# A nanobody against a ClbS/DfsB four-helix bundle

A single aspartate stood out at the edge of a largely hydrophobic binding site, offering hydrogen bonds where its neighbours offered packing. It belonged to our target, a ClbS/DfsB family four-helix bundle protein from Aeromonas, possibly one domain of the full protein.

Target sequence: MGIPQDKAELLLVIDTNFGKLLKALQAVPENRVQELAMEGHSKGTSMSVANLVAYLIGWNELVIKWIERDAAGLPVDFPETGFKWNELGRLAQKFYRDYEGLAYPALLARLMAARARIVELIVTRSDDELYGC

Starting nanobody: QVQLVESGGGLVQAGGSLRLSCAASGSISSIIMMGWYRQAPGKERELVAAIFSFISSTYYADSVKGRFTISRDNAKNTVYLQMNSLKPEDTAVYYCAAQDFFFILAYWGQGTQVTVSS

Folding the sequences together gives this model.
């Protein structure tokens, strides 16, 4: 019921929600992933499924960057170096460009790797929490 | 589903202090960021301060650095904004917000009015 239970619940929620997301993304036919059929992250823009995956990769790798820099005692530029919090639409467009050269299977593999790294970082932090209790 | 309830707003004279509270409930495990936004009439909403899961660093907008302090009580699932040395330009509706790890879902409180008189 204590700290290990709360950690286990966090990891289960991440695993369940990501599993549902991944199944949905894997069901999209590869010849349709570049269609601009969805409302974009900036008002008045559109995005493709490939853009959505790039957006998710970008945010998840950025969260990893925050955690790793903070743990190393280095300054963290929130949300990202060169971006302000009122520029999140511009940041989403950067994420789309950052991964636009990857084929869809490579996009999904990159997203899975980012998720795996986040899980690893959560597990490591739990060890620190045990020593602090 | 995450629910956020703010409290602590009000009217205060310039130079005064207020403490805002944001009680979070529901499925809060996947939240990476909780923060306070403010919006004055006719202005865009602005992130004022944020606190992050798994990260000791906090974020403050330049306009509030040294005057505002964000903190968290994990036992109560509550985030606080201590606002000191308040100025008339701090007058706004203050919103608590929470962001999930994937930045797909964001949750917002109802907002609490802070009014700083001269």

Every structure and outcome here was predicted by computation, and none came from an experiment. Numbering runs sequentially along each chain, without an antibody scheme.

That aspartate, the target's D70, met the nanobody's CDR2 loop, while CDR3 lay against hydrophobic helix faces. Each variant was built on, and compared with, the best design so far, which I call the working design. All substitutions were in the nanobody.

## CDR2, CDR3 and the helical face

S53T, in CDR2, scored level with the starting design. The serine had no stable partner, and threonine only brushed the target's E129 and L130, apparently too lightly to matter. Serine stayed.

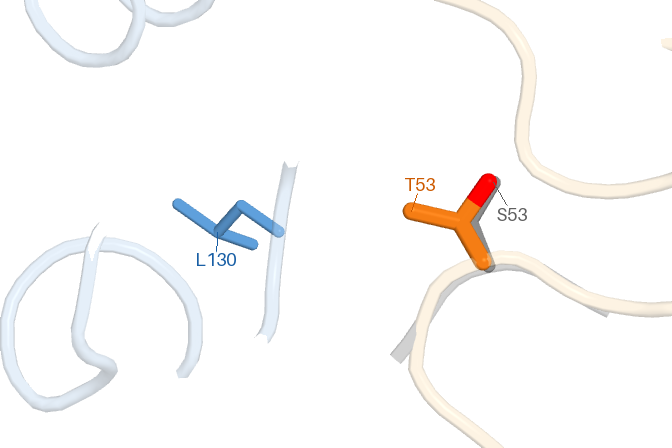
S53T beside the target's L130, with the old side chain in gray, the new one in orange and target residues in blue. These views use one predicted model apiece and draw its polar contacts as dashes; a bond that most other predictions lack is treated as absent in the text.

F54G and S56R in CDR2, together with F101W in CDR3, were predicted to bind better. The pose shifted. F101 had packed only on the target's I118, whereas the larger tryptophan reached L10, V63, I67, I118, I122 and L130, taking over the hydrophobic surface that F54 vacated. Glycine formed backbone hydrogen bonds with the target's E129 and L130, and arginine added a salt bridge to D70. Any of these could have contributed, and all three entered the working design.

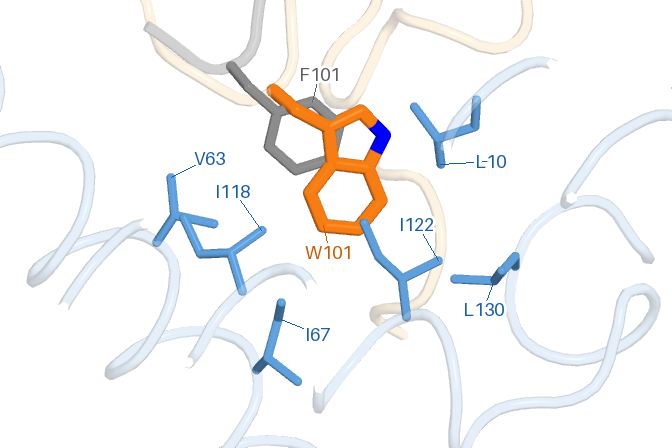
F101W among the target's L10, V63, I67, I118, I122 and L130.

F102Y with F103I, both in CDR3, scored below that new working design. Tyrosine gained a hydrogen bond to the target's N17 but lost packing on N60, R115 and I118, while the smaller isoleucine no longer reached W66. The lost packing probably outweighed the new bond.

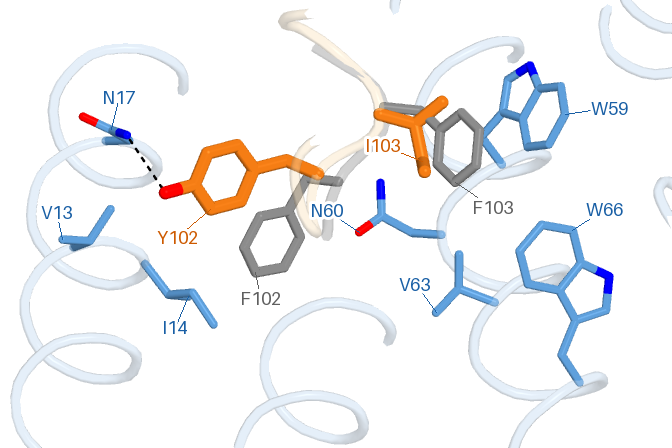
F102Y and F103I with the target's I14, N17, W59, N60, V63 and W66.

## CDR1 and the rim of the site

For I28G, in CDR1, the prediction was essentially unchanged. Isoleucine had no lasting contact at this stage, and glycine merely grazed the target's V13, so there seemed little to lose locally. It was not adopted.

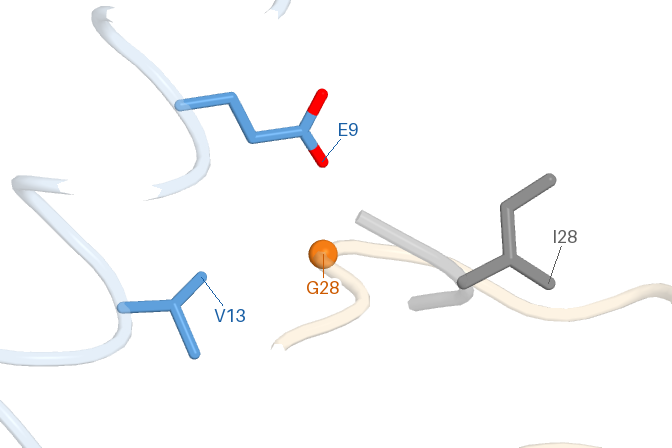
I28G near the target's E9 and V13, with the old binder laid onto the new pose.

Combining S29G, S57V and F103I, one in each CDR, was expected to hurt. Glycine kept a backbone hydrogen bond to the target's Y131 but lost the packing there. Valine added contact with V76 yet had no hydroxyl to offer D70, and isoleucine held only W59, letting go of V63 and W66. Each gave something up, so the cause remained open.

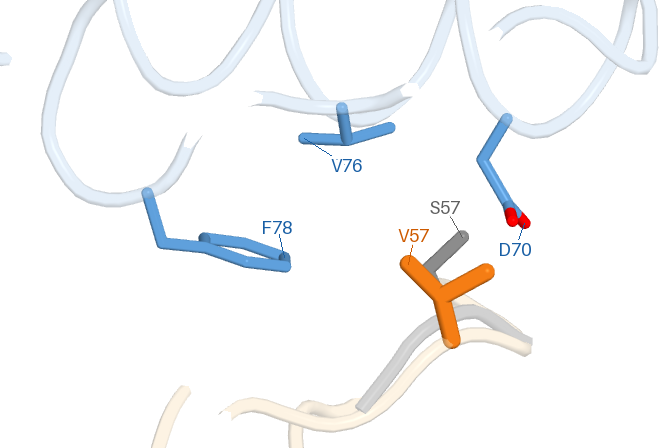
S57V with the target's D70, V76 and F78.

S30D, S57D and F103Y together scored far below the working design. No reliable pose emerged, leaving no new contacts to read. One plausible problem was that an aspartate replaced the serine that had hydrogen-bonded to the target's D70, inviting repulsion between like charges.

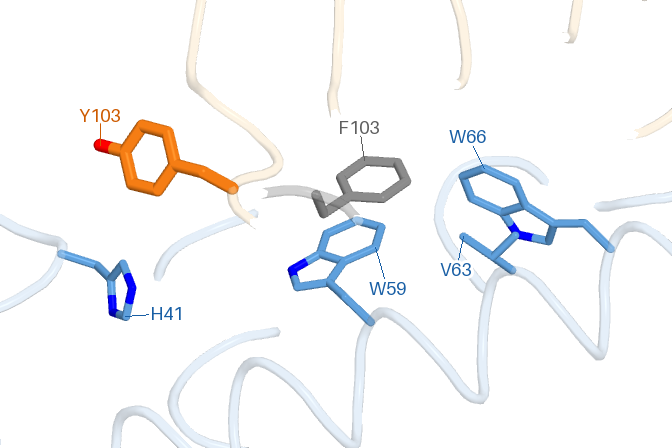
F103Y with the target's H41, W59, V63 and W66.

The variant carrying S29D in CDR1 and I104P in CDR3 was predicted to bind much worse. Aspartate lost the serine's hold on the target's Y131, perhaps disfavoured by the nearby acids D6 and E9. Proline packed on the target's Y55, L56 and W59, more than isoleucine had managed, but the pose shifted and the nanobody's F102 and F103 came off I14 and W59, respectively.

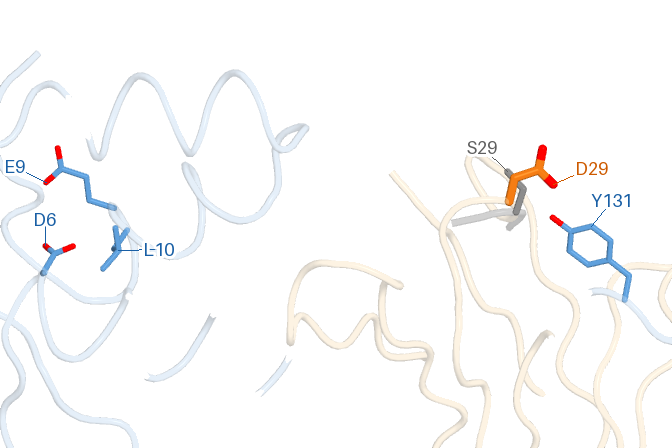
S29D near the target's D6, E9, L10 and Y131.

## Around the target's D70

I55F in CDR2, with F102Y and I104L in CDR3, was expected to weaken binding. Phenylalanine added the target's F78 to its partners, tyrosine kept the old contacts, and leucine settled more firmly on the target's L21 and L56. However, the nanobody's R56 and S57 each lost a hydrogen bond to D70. The bulkier ring next door may have disturbed them.

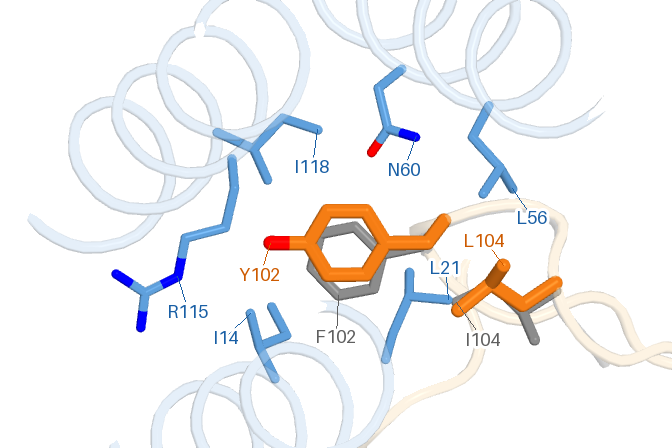
F102Y and I104L with the target's I14, L21, L56, N60, R115 and I118.

R56K made no appreciable difference to predicted binding. Lysine kept the bond from its own backbone to the target's D70 but lost arginine's salt bridge and its bond to the D70 backbone. This suggested that those side-chain contacts were dispensable, although arginine stayed in the working design.

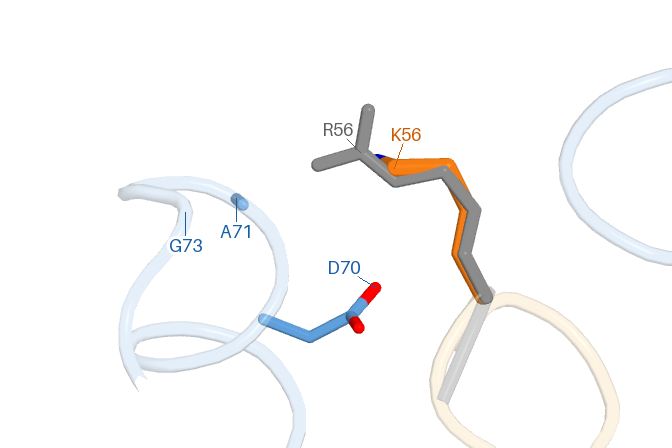
R56K beside the target's D70, A71 and G73.

## The target's R115 and its aromatic patch

I32L in CDR1 and F102D in CDR3 scored above the working design. Leucine packed on the target's V63 just as isoleucine had. Aspartate gave up the phenylalanine's packing and only skimmed the target's N17, L56 and R115, while the nanobody's W101 gained a backbone hydrogen bond to R115. A negative charge plausibly suited that arginine, though the pair was never separated. Both were carried forward.

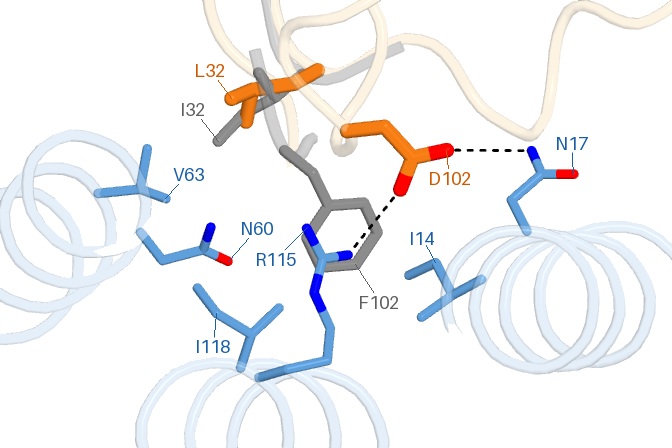
F102D and I32L with the target's I14, N17, N60, V63, R115 and I118.

F52L in CDR2 plus F103W in CDR3 was predicted to bind worse. Leucine still met the target's W66 and F78, and tryptophan added W66 and W85 to the existing W59 and V63. Yet the nanobody's W101 lost its bond to R115. The larger ring may have displaced CDR3, or leucine may have filled its aromatic niche less well.

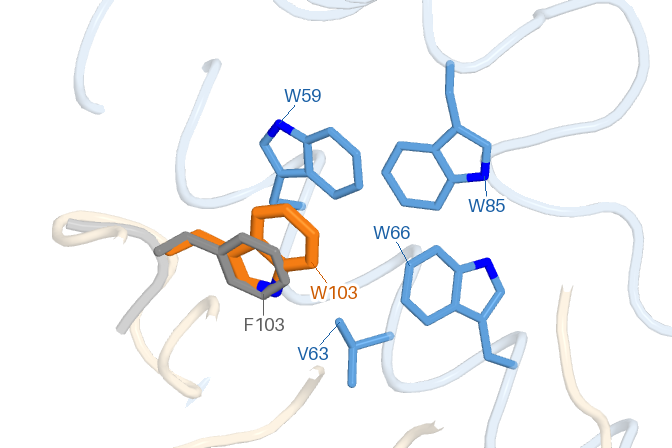
F103W among the target's W59, V63, W66 and W85.

## CDR2 against the target's L130 and Y131

S53V, on its own, was expected to help. Serine had hardly reached the target's L130, whereas valine packed on both L130 and Y131, and the gain survived the loss of backbone hydrogen bonds from the nanobody's S29 and G54 to Y131 and E129. Since similarly shaped threonine had changed nothing in an earlier background, a fully nonpolar side chain seemed to be what counted. Valine joined the working design.

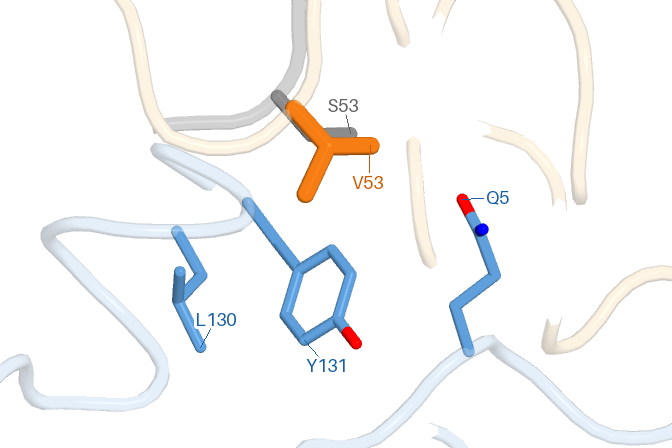
S53V with the target's Q5, L130 and Y131.

G54P and Y59H in CDR2, with F103W in CDR3, scored far below it. Proline, which has no backbone NH and restricts the loop's shape, lost glycine's hydrogen bond with the target's L130. Histidine kept F78 but lost W85, while tryptophan added W66. The nanobody's V53, I55 and R56 all lost contacts too, suggesting that CDR2 had been unseated.

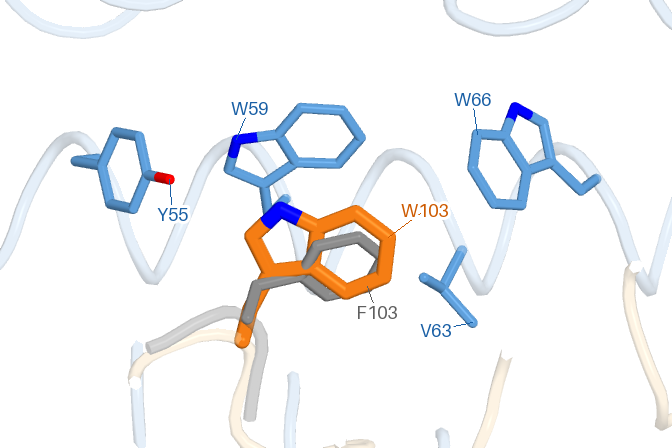
F103W with the target's Y55, W59, V63 and W66.

With I28L and G54N, predicted binding was much worse. By now I28 packed on and hydrogen-bonded to the target's Q5, and leucine did neither. Asparagine rested on L130 without glycine's backbone bond, while the nanobody's V53 lost Y131 and its W101 lost I14 and R115. A side chain at 54 may have been hard to accommodate in this pose.

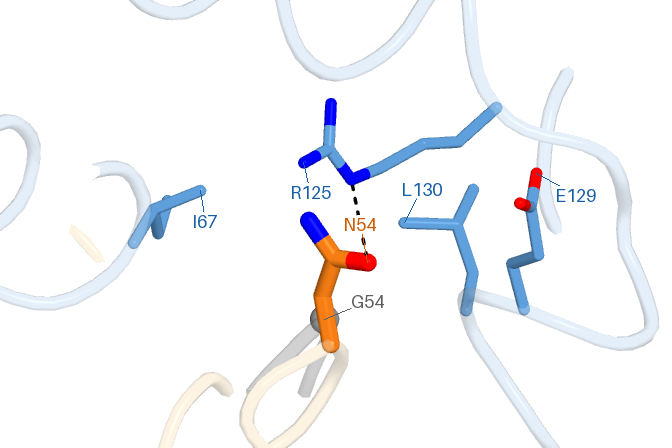
G54N with the target's I67, R125, E129 and L130.

V53T and Y59I, both in CDR2, were expected to hurt. Threonine still packed on the target's L130 and Y131, and isoleucine on F78 and W85, so the contacts did not explain the result. A hydroxyl against a nonpolar patch, or the loss of an aromatic ring, could have been responsible.

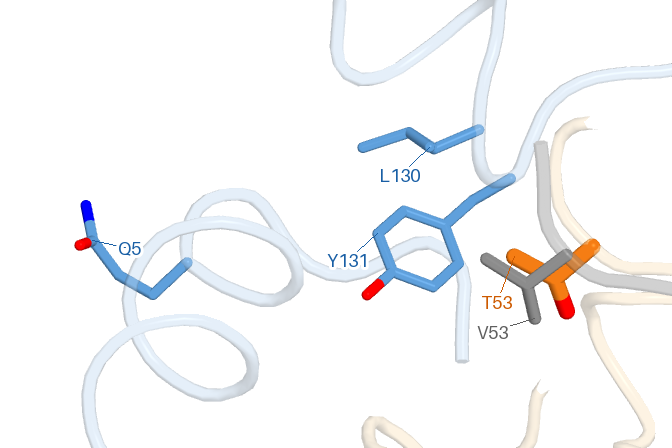
V53T with the target's Q5, L130 and Y131.

## The hydrophobic centre and its flanks

S30L and L32P in CDR1, with I55L in CDR2, scored below the working design. L30 gained packing on the target's E9 and L10, and the new leucine at 55 added F78. Proline, however, abandoned V63, and the nanobody's W101 lost I67 and its bond to R115. Gains at the edge apparently did not repay losses at the centre.

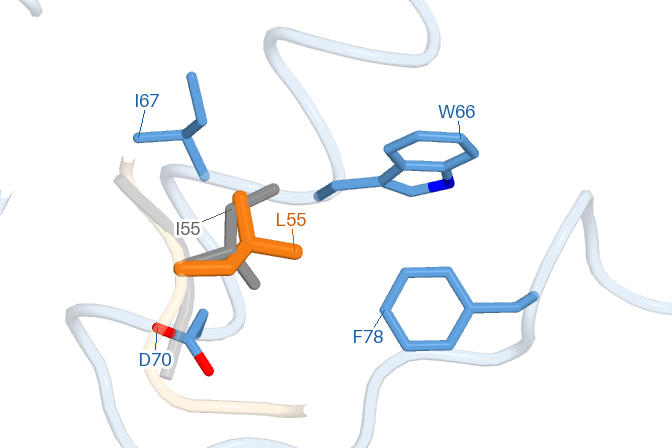
I55L with the target's W66, I67, D70 and F78.

S29Y, F52L and W101I, spread across the CDRs, were predicted to bind far worse. Tyrosine added the target's P4 and V13, and leucine retained W66 and F78. Isoleucine kept only I14 from tryptophan's broad hydrophobic footprint and lost the R115 bond. That emptied pocket was the likeliest cause, though it was not tested alone.

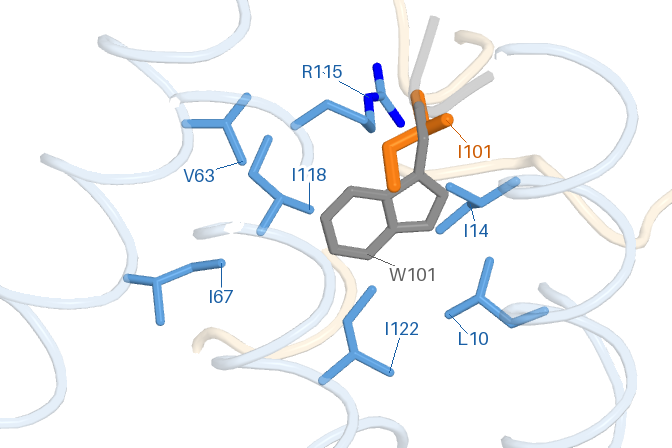
W101I with the target's L10, I14, V63, I67, R115, I118 and I122.

## The whole interface

The best design overall carried I32L, S53V, F54G, S56R, F101W and F102D. It scored far above the start, with a confidently predicted interface.

Final nanobody: QVQLVESGGGLVQAGGSLRLSCAASGSISSILMMGWYRQAPGKERELVAAIFVGIRSTYYADSVKGRFTISRDNAKNTVYLQMNSLKPEDTAVYYCAAQDWDFILAYWGQGTQVTVSS

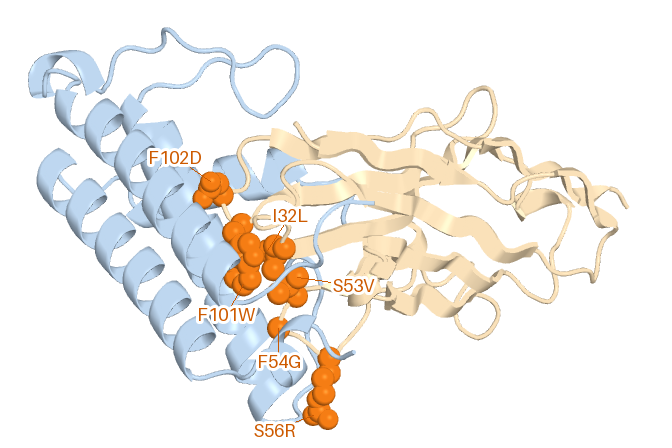
The final complex, with the target in pale blue, the nanobody in pale orange and side chains that differ from the start as orange spheres.

What did this target want from a binder? The predictions favoured a large aromatic at nanobody position 101, where tryptophan spanned the target's L10, I14, V63, I67, I118 and I122. Beside it they favoured aspartate at 102, which formed a salt bridge with the target's R115 in the final model. Phenylalanine at 103 and leucine at 32 covered the target's V63, with the phenylalanine also on W59.

In CDR2, they favoured nonpolar valine at 53 against the target's L130 and Y131, the only gain traced to a single substitution, and glycine at 54 for a close backbone approach. The nanobody's F52, I55 and Y59 covered the aromatic patch formed by the target's W66, F78 and W85. The target's D70 was served by the backbone at 56, where arginine or lysine would do, and by serine at 57.

The predictions disfavoured shrinking 101, replacing G54 or F103, putting aspartate at 29 or 57, and introducing proline at 32, 54 or 104, although all these warnings came from combined substitutions. Extra packing was no guarantee of better predicted binding, especially when it came at the expense of W101's contacts or the hydrogen bonds to the target's D70.